Student: The target is an HPt (histidine-containing phosphotransfer) domain-containing protein from Micrococcaceae: MSPFDGLPPVPAIPYDDDTVPLLDSAVLHRLYEDLDNDEGVWKVFIRDFVALLPSRLESLRLAMTTGDSAGAMAAVLSLKTSSQMVGAERLADLALELERLIRQKAFDGDPSVVLPRLAAGCLVQIKQCAHQTRFFLELHL

The starting design is a 70-residue minibinder: SEEERERIAFLFTLLAAKRILRRLEDGEEEEEGVREDLEVLIEDLAENMREEAERIISEMLEAALKRMKR

Where do they meet?

Tutor: The binder's first helix lies against a hydrophobic patch including target Leu35, Val44, Phe45 and Met85. Its second covers target Ala74, Leu77, Ser78 and Thr81, with charged residues nearby. All structures and outcomes here are computed, not measured.

Student: Binder Asp44 forms a salt bridge with target Arg56 and a hydrogen bond with Ser78. Is D44E predicted to bind less well than the starting design?

Tutor: No, comparable binding is predicted. Glutamate keeps both interactions, which apparently accommodate its extra length. Asp44 stays.

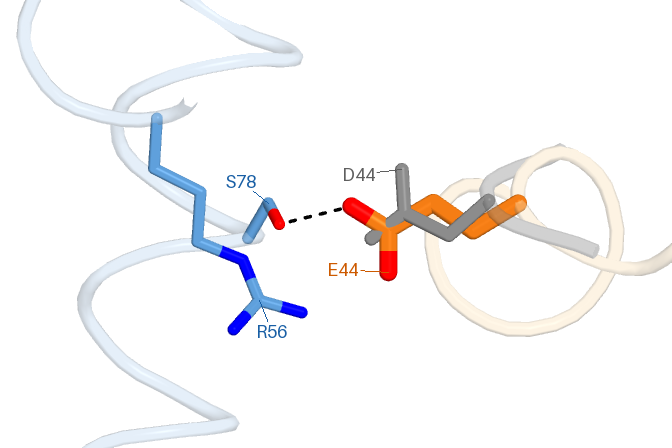
D44E beside target Arg56 and Ser78, with the old side chain gray, the new one orange and target residues blue. Each close-up shows one of several predicted models, with close polar atoms joined by dashes; some don't hold up in repeat predictions, and the text doesn't count them.

Student: Binder Phe12 rests against target Phe45, Ser82 and Met85. Does F12R leave predicted affinity intact?

Tutor: No, it drops sharply, and the binder cannot be placed reliably. In this arrangement, a charge probably suits the greasy patch poorly.

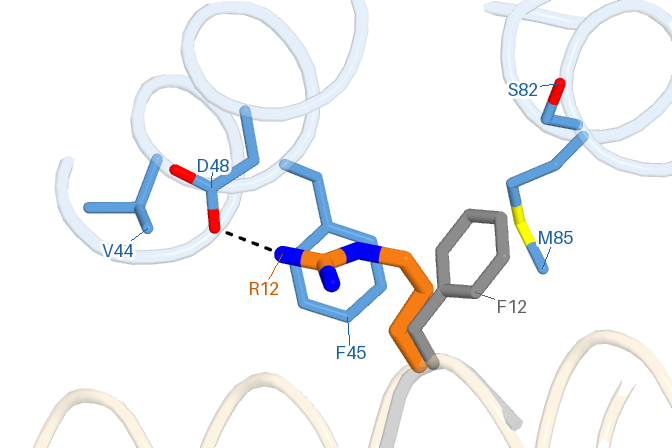
F12R with target Phe45, Asp48, Ser82 and Met85.

Student: Does F12L, at the same spot, do anything to modelled binding?

Tutor: Yes, it weakens it. Leucine touches target Leu35 and Phe45 but misses Ser82 and Met85, perhaps covering less than the ring does. Phe12 stays.

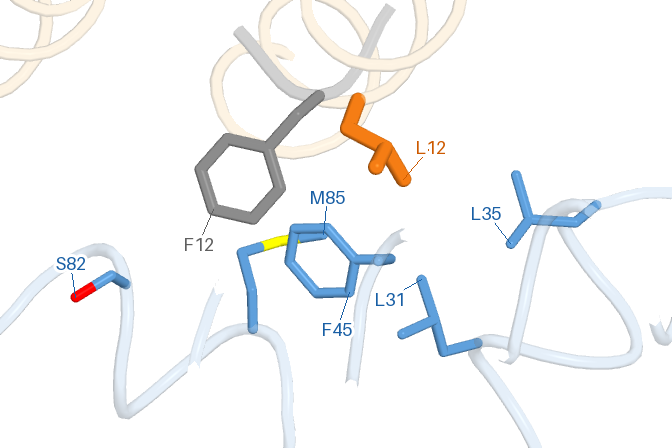
F12L with target Leu35, Phe45, Ser82 and Met85.

Student: Binder Leu15 nestles against target Leu35 and Phe45. Does L15F reduce predicted binding?

Tutor: Yes, severely, leaving no dependable arrangement. The space may demand leucine's shape, so leucine remains.

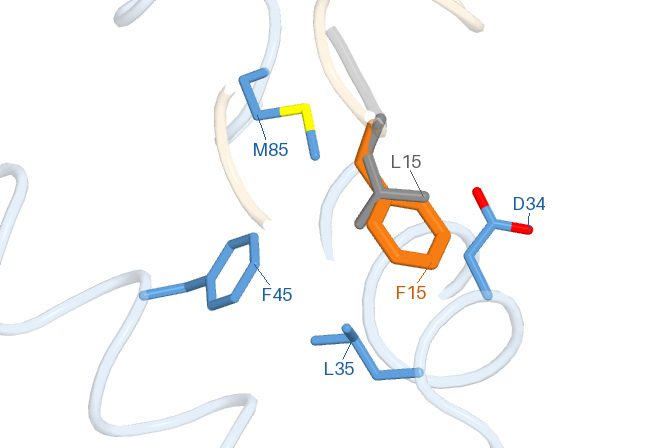
L15F with target Leu35, Phe45 and Met85.

Student: Binder Asp37, in the second helix, pairs with target Lys80 and touches Thr81. Would one expect D37I to bind less well?

Tutor: No, much better binding is expected. Ile37 meets target Leu77, as does binder Glu36, which also no longer sits near the like-charged target Glu99. Covering a hydrophobic side chain seems worth more than the salt bridge. This becomes the working design.

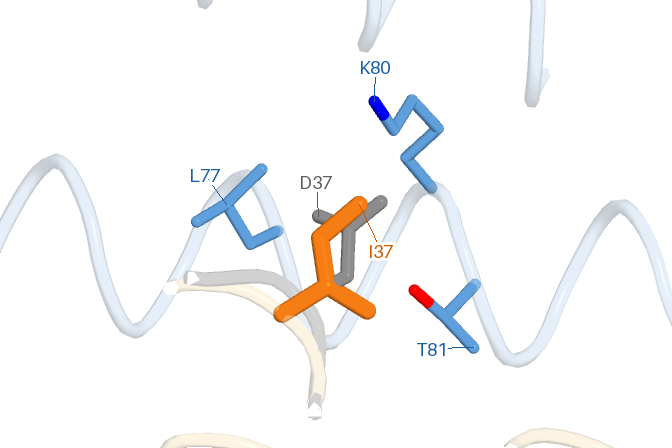
D37I with target Leu77, Lys80 and Thr81.

Student: Binder Arg19 pairs with target Asp34 and leans on Met85. Does computed affinity survive R19F?

Tutor: It actually increases. The ring lies against target Gln84 and Met85, plausibly a better nonpolar cover. The binder also shifts: its Arg22 takes over Asp34, its Phe12 gains Val41 and Val44, and its Arg5 and Ile8 lose their contacts. R19F is carried forward.

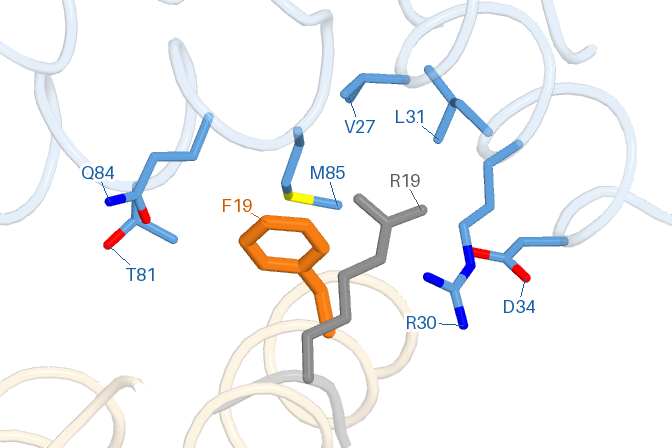
R19F with target Asp34, Gln84 and Met85.

Student: Binder Leu15 now touches target Leu35, Phe45 and Met85. Binder Arg23 grazes target Gln84, and Glu29, in the binder's loop, grazes Lys80 and Gln84. Does L15W/R23S/E29Q affect predicted binding?

Tutor: Yes, it weakens it greatly, with no trustworthy placement, so none is kept. Tryptophan crowding would fit the phenylalanine result, but these substitutions cannot be separated.

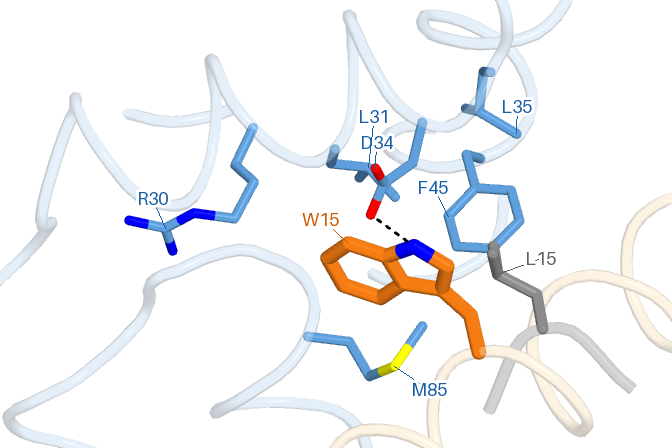
L15W with target Leu35, Phe45 and Met85.

Student: Does L15M alone reduce modelled binding?

Tutor: Yes, it does. Methionine keeps target Leu35 and Phe45 but trades Met85 for Asp34, and neighboring contacts rearrange. Leucine's compact branching probably fits better, and it stays.

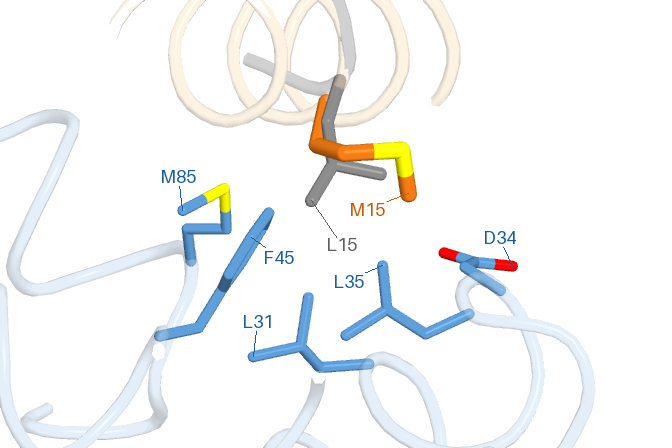
L15M with target Asp34, Leu35, Phe45 and Met85.

Student: Binder Val40 sits against target Ala74. Is V40T expected to bind less well than the working design?

Tutor: Yes, its predicted binding is far weaker. Threonine still touches Ala74 and adds Ser78, while first-helix contacts shuffle. Since the shapes are similar, the likely cost is burying a hydroxyl in place of a methyl. Valine stays.

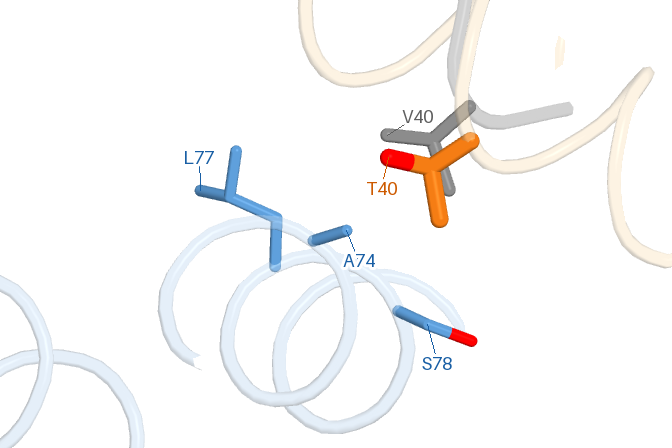
V40T with target Ala74, Leu77 and Ser78.

Student: Binder Phe12 now contacts target Val41, Val44 and Phe45, while binder Arg23 and Glu29 keep their glancing contacts. Does F12N/R23G/E29D leave predicted affinity intact?

Tutor: No, it falls steeply, and the complex becomes uncertain. Lost ring contacts or a glycine-loosened helix could contribute, but this variant cannot apportion blame, and is dropped.

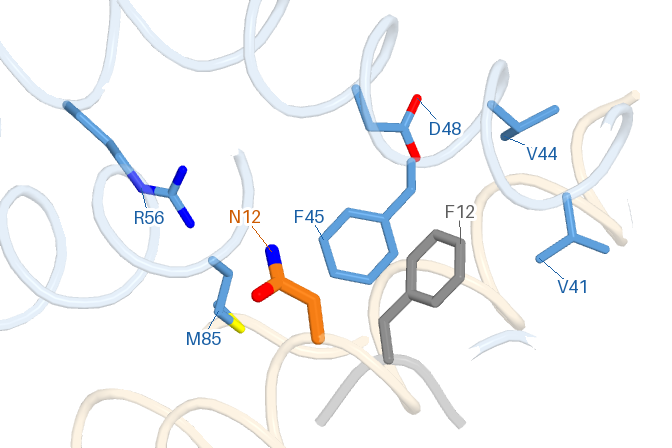
F12N with target Val41, Val44 and Phe45.

Student: With Phe12 in that setting, does F12R do anything to computed binding?

Tutor: Not really, it's neutral this time. Arginine reaches target Leu52 and forms a salt bridge with Asp48, though near the like-charged Arg56. The shifted binder may let that pairing offset the lost ring. Phe12 stays.

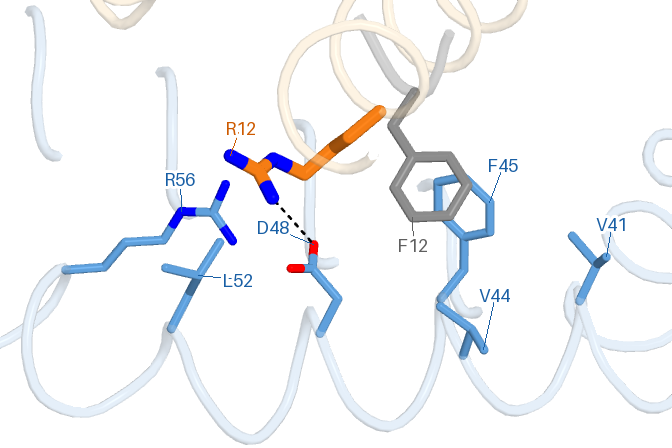
F12R with target Asp48, Leu52 and Arg56.

Student: Does replacing that ring through F12H reduce predicted binding?

Tutor: Yes. Histidine keeps target Phe45 and hydrogen-bonds to Asp48, but loses both valines, and binder Leu15 leaves Met85. A hydrogen bond seemingly compensates less than arginine's salt bridge, so histidine is dropped.

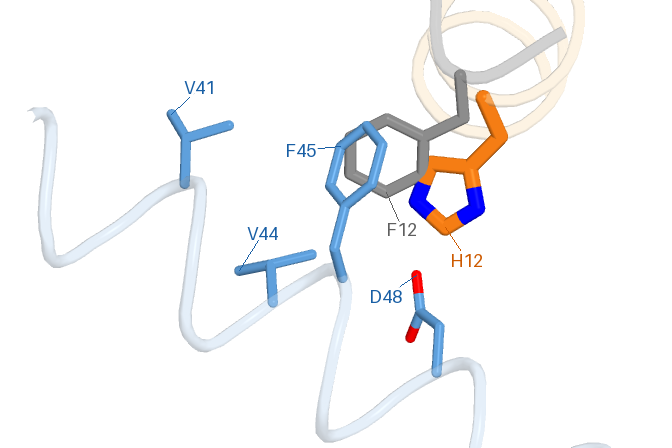
F12H with target Val41, Val44, Phe45 and Asp48.

Student: Binder Glu29 only brushes target Lys80 and Gln84. Is E29D expected to bind the target less well?

Tutor: Yes, that is the prediction. Aspartate makes no lasting contact. Binder Ala16, Ile37 and Val40 lose nonpolar contacts, while binder Arg7 gains salt bridges to target Asp36 and Asp38. The loop may help position the helices, though local contacts don't explain the result. Glu29 stays.

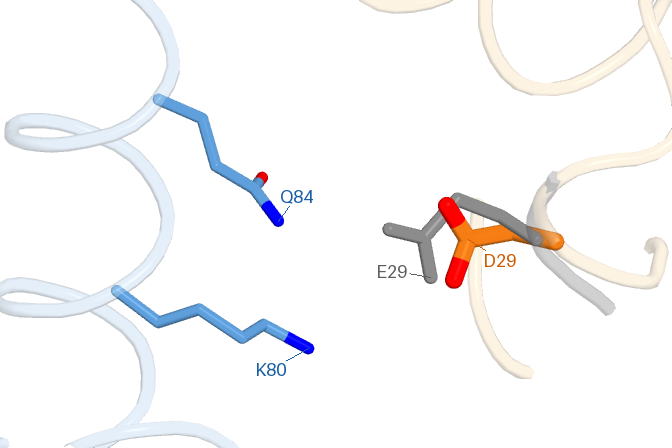
E29D with target Lys80 and Gln84.

Student: Back at binder Phe12, against the two valines and Phe45, is modelled affinity preserved by F12N alone?

Tutor: No, it drops, though less than in the triple variant. Asparagine retains only target Phe45, presumably offering neither a broad nonpolar face nor a compensating charge. The working design is unchanged.

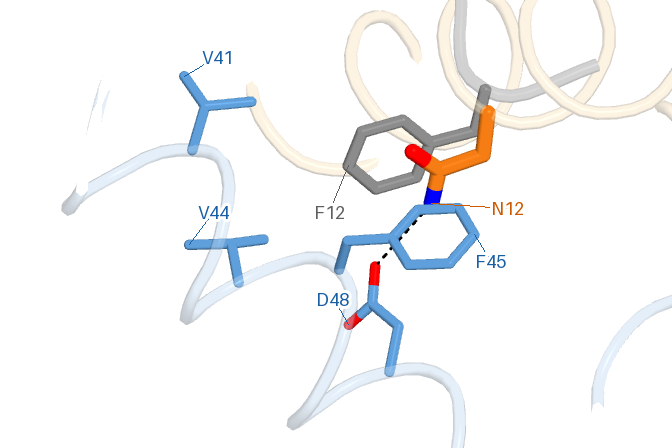
F12N with target Val41, Val44, Phe45 and Asp48.

Student: Binder Ile8 and Leu11 now lack steady contacts, and binder Asp44 just skims target Ser78. Does I8R/L11G/D44E change predicted binding?

Tutor: Yes, it strengthens it, and all three are carried forward. Arg8 lies along target Val44 and pairs with Asp48. Glu44 pairs with target Arg56 and hydrogen-bonds to Ser78, while Gly11 makes no steady contact. The salt bridges plausibly help, but no single substitution can take credit, and D44E was neutral in the starting design.

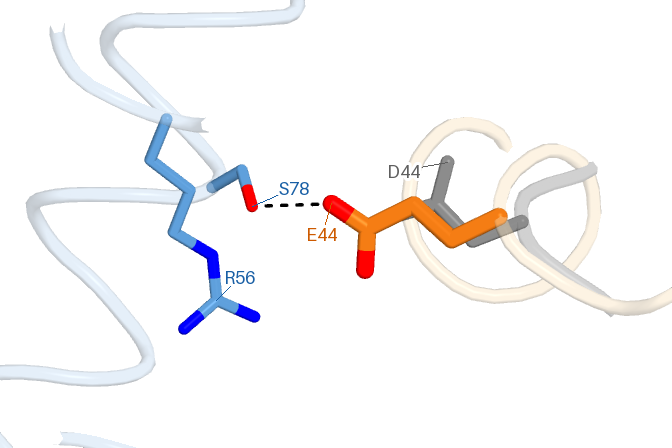
D44E with target Arg56 and Ser78.

Student: Binder Phe12 still touches target Val41, Val44 and Phe45. With Arg8 present, does F12R reduce computed binding?

Tutor: No, it holds. Arg12 contacts target Phe45 and pairs with Asp48, while binder Arg8 loses Val44. It looks like another even trade, so Phe12 remains.

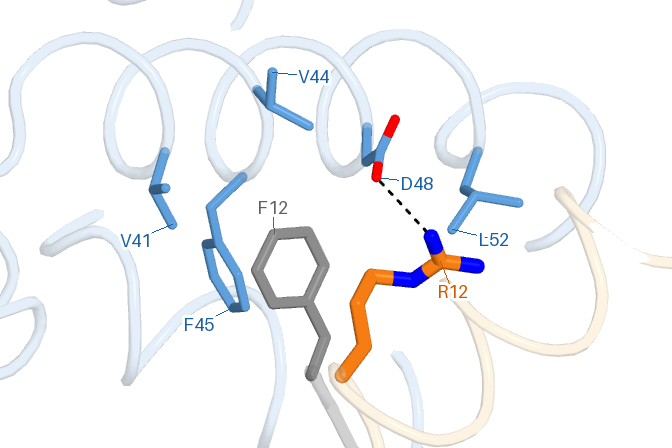
F12R with target Val44, Phe45 and Asp48.

Student: Binder Leu15 still meets target Leu35, Phe45 and Met85. Is L15M predicted to bind less well than the working design here?

Tutor: Yes, predicted binding is again weaker. Methionine swaps Met85 for Asp34, binder Ala16 also loses Met85, and binder Phe12 moves from the valines toward Phe49, Ser82 and Met85. Leucine apparently seats this helix better, and stays.

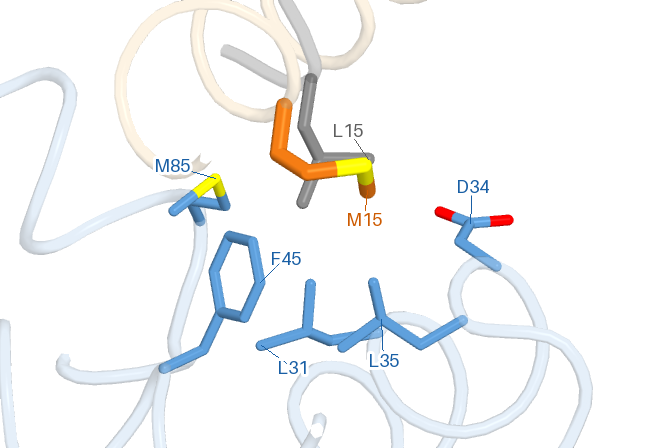
L15M with target Asp34, Leu35, Phe45 and Met85.

Student: Which design is best overall?

Tutor: The one carrying I8R/L11G/R19F/D37I/D44E, with a confidently modelled interface and much better predicted binding than the start: SEEERERRAFGFTLLAAKFILRRLEDGEEEEEGVREILEVLIEELAENMREEAERIISEMLEAALKRMKR

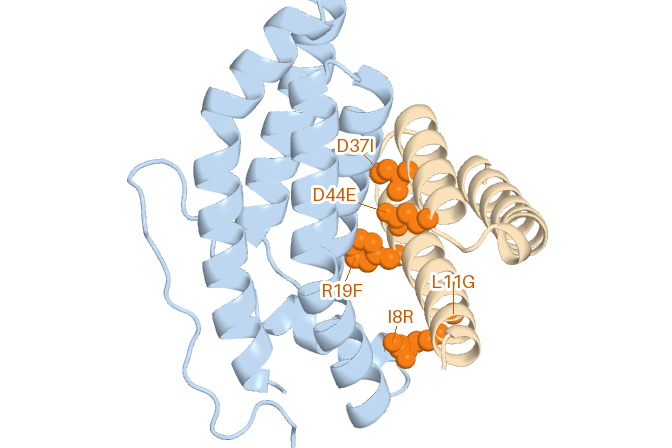
The final complex, with the target pale blue, the binder pale orange and side chains differing from the start as orange spheres.

Student: What does this target want from a binder?

Tutor: The predictions favor nonpolar contact from both helices. On the first, that means Phe12 against target Val41, Val44 and Phe45, Leu15 against Leu35, Phe45 and Met85, and Phe19 over Gln84 and Met85. On the second, it means Ile37 against target Leu77 and Thr81, and Val40 against Ala74 and Ser78.

Around these, the best model pairs binder Arg8, Arg22, Glu36 and Glu44 with target Asp48, Asp34, Arg103 and Arg56, respectively, though their individual worth is unresolved. A salt bridge is not automatically preferable: hydrophobic residues fare better at binder positions 19 and 37.

The predictions disfavor aromatic rings or methionine at binder position 15, threonine at 40, a shorter acid at 29, and leucine, histidine or asparagine at 12. Arginine at 12 is tolerated only in the later designs, where it pairs with target Asp48, and even there it brings no predicted gain.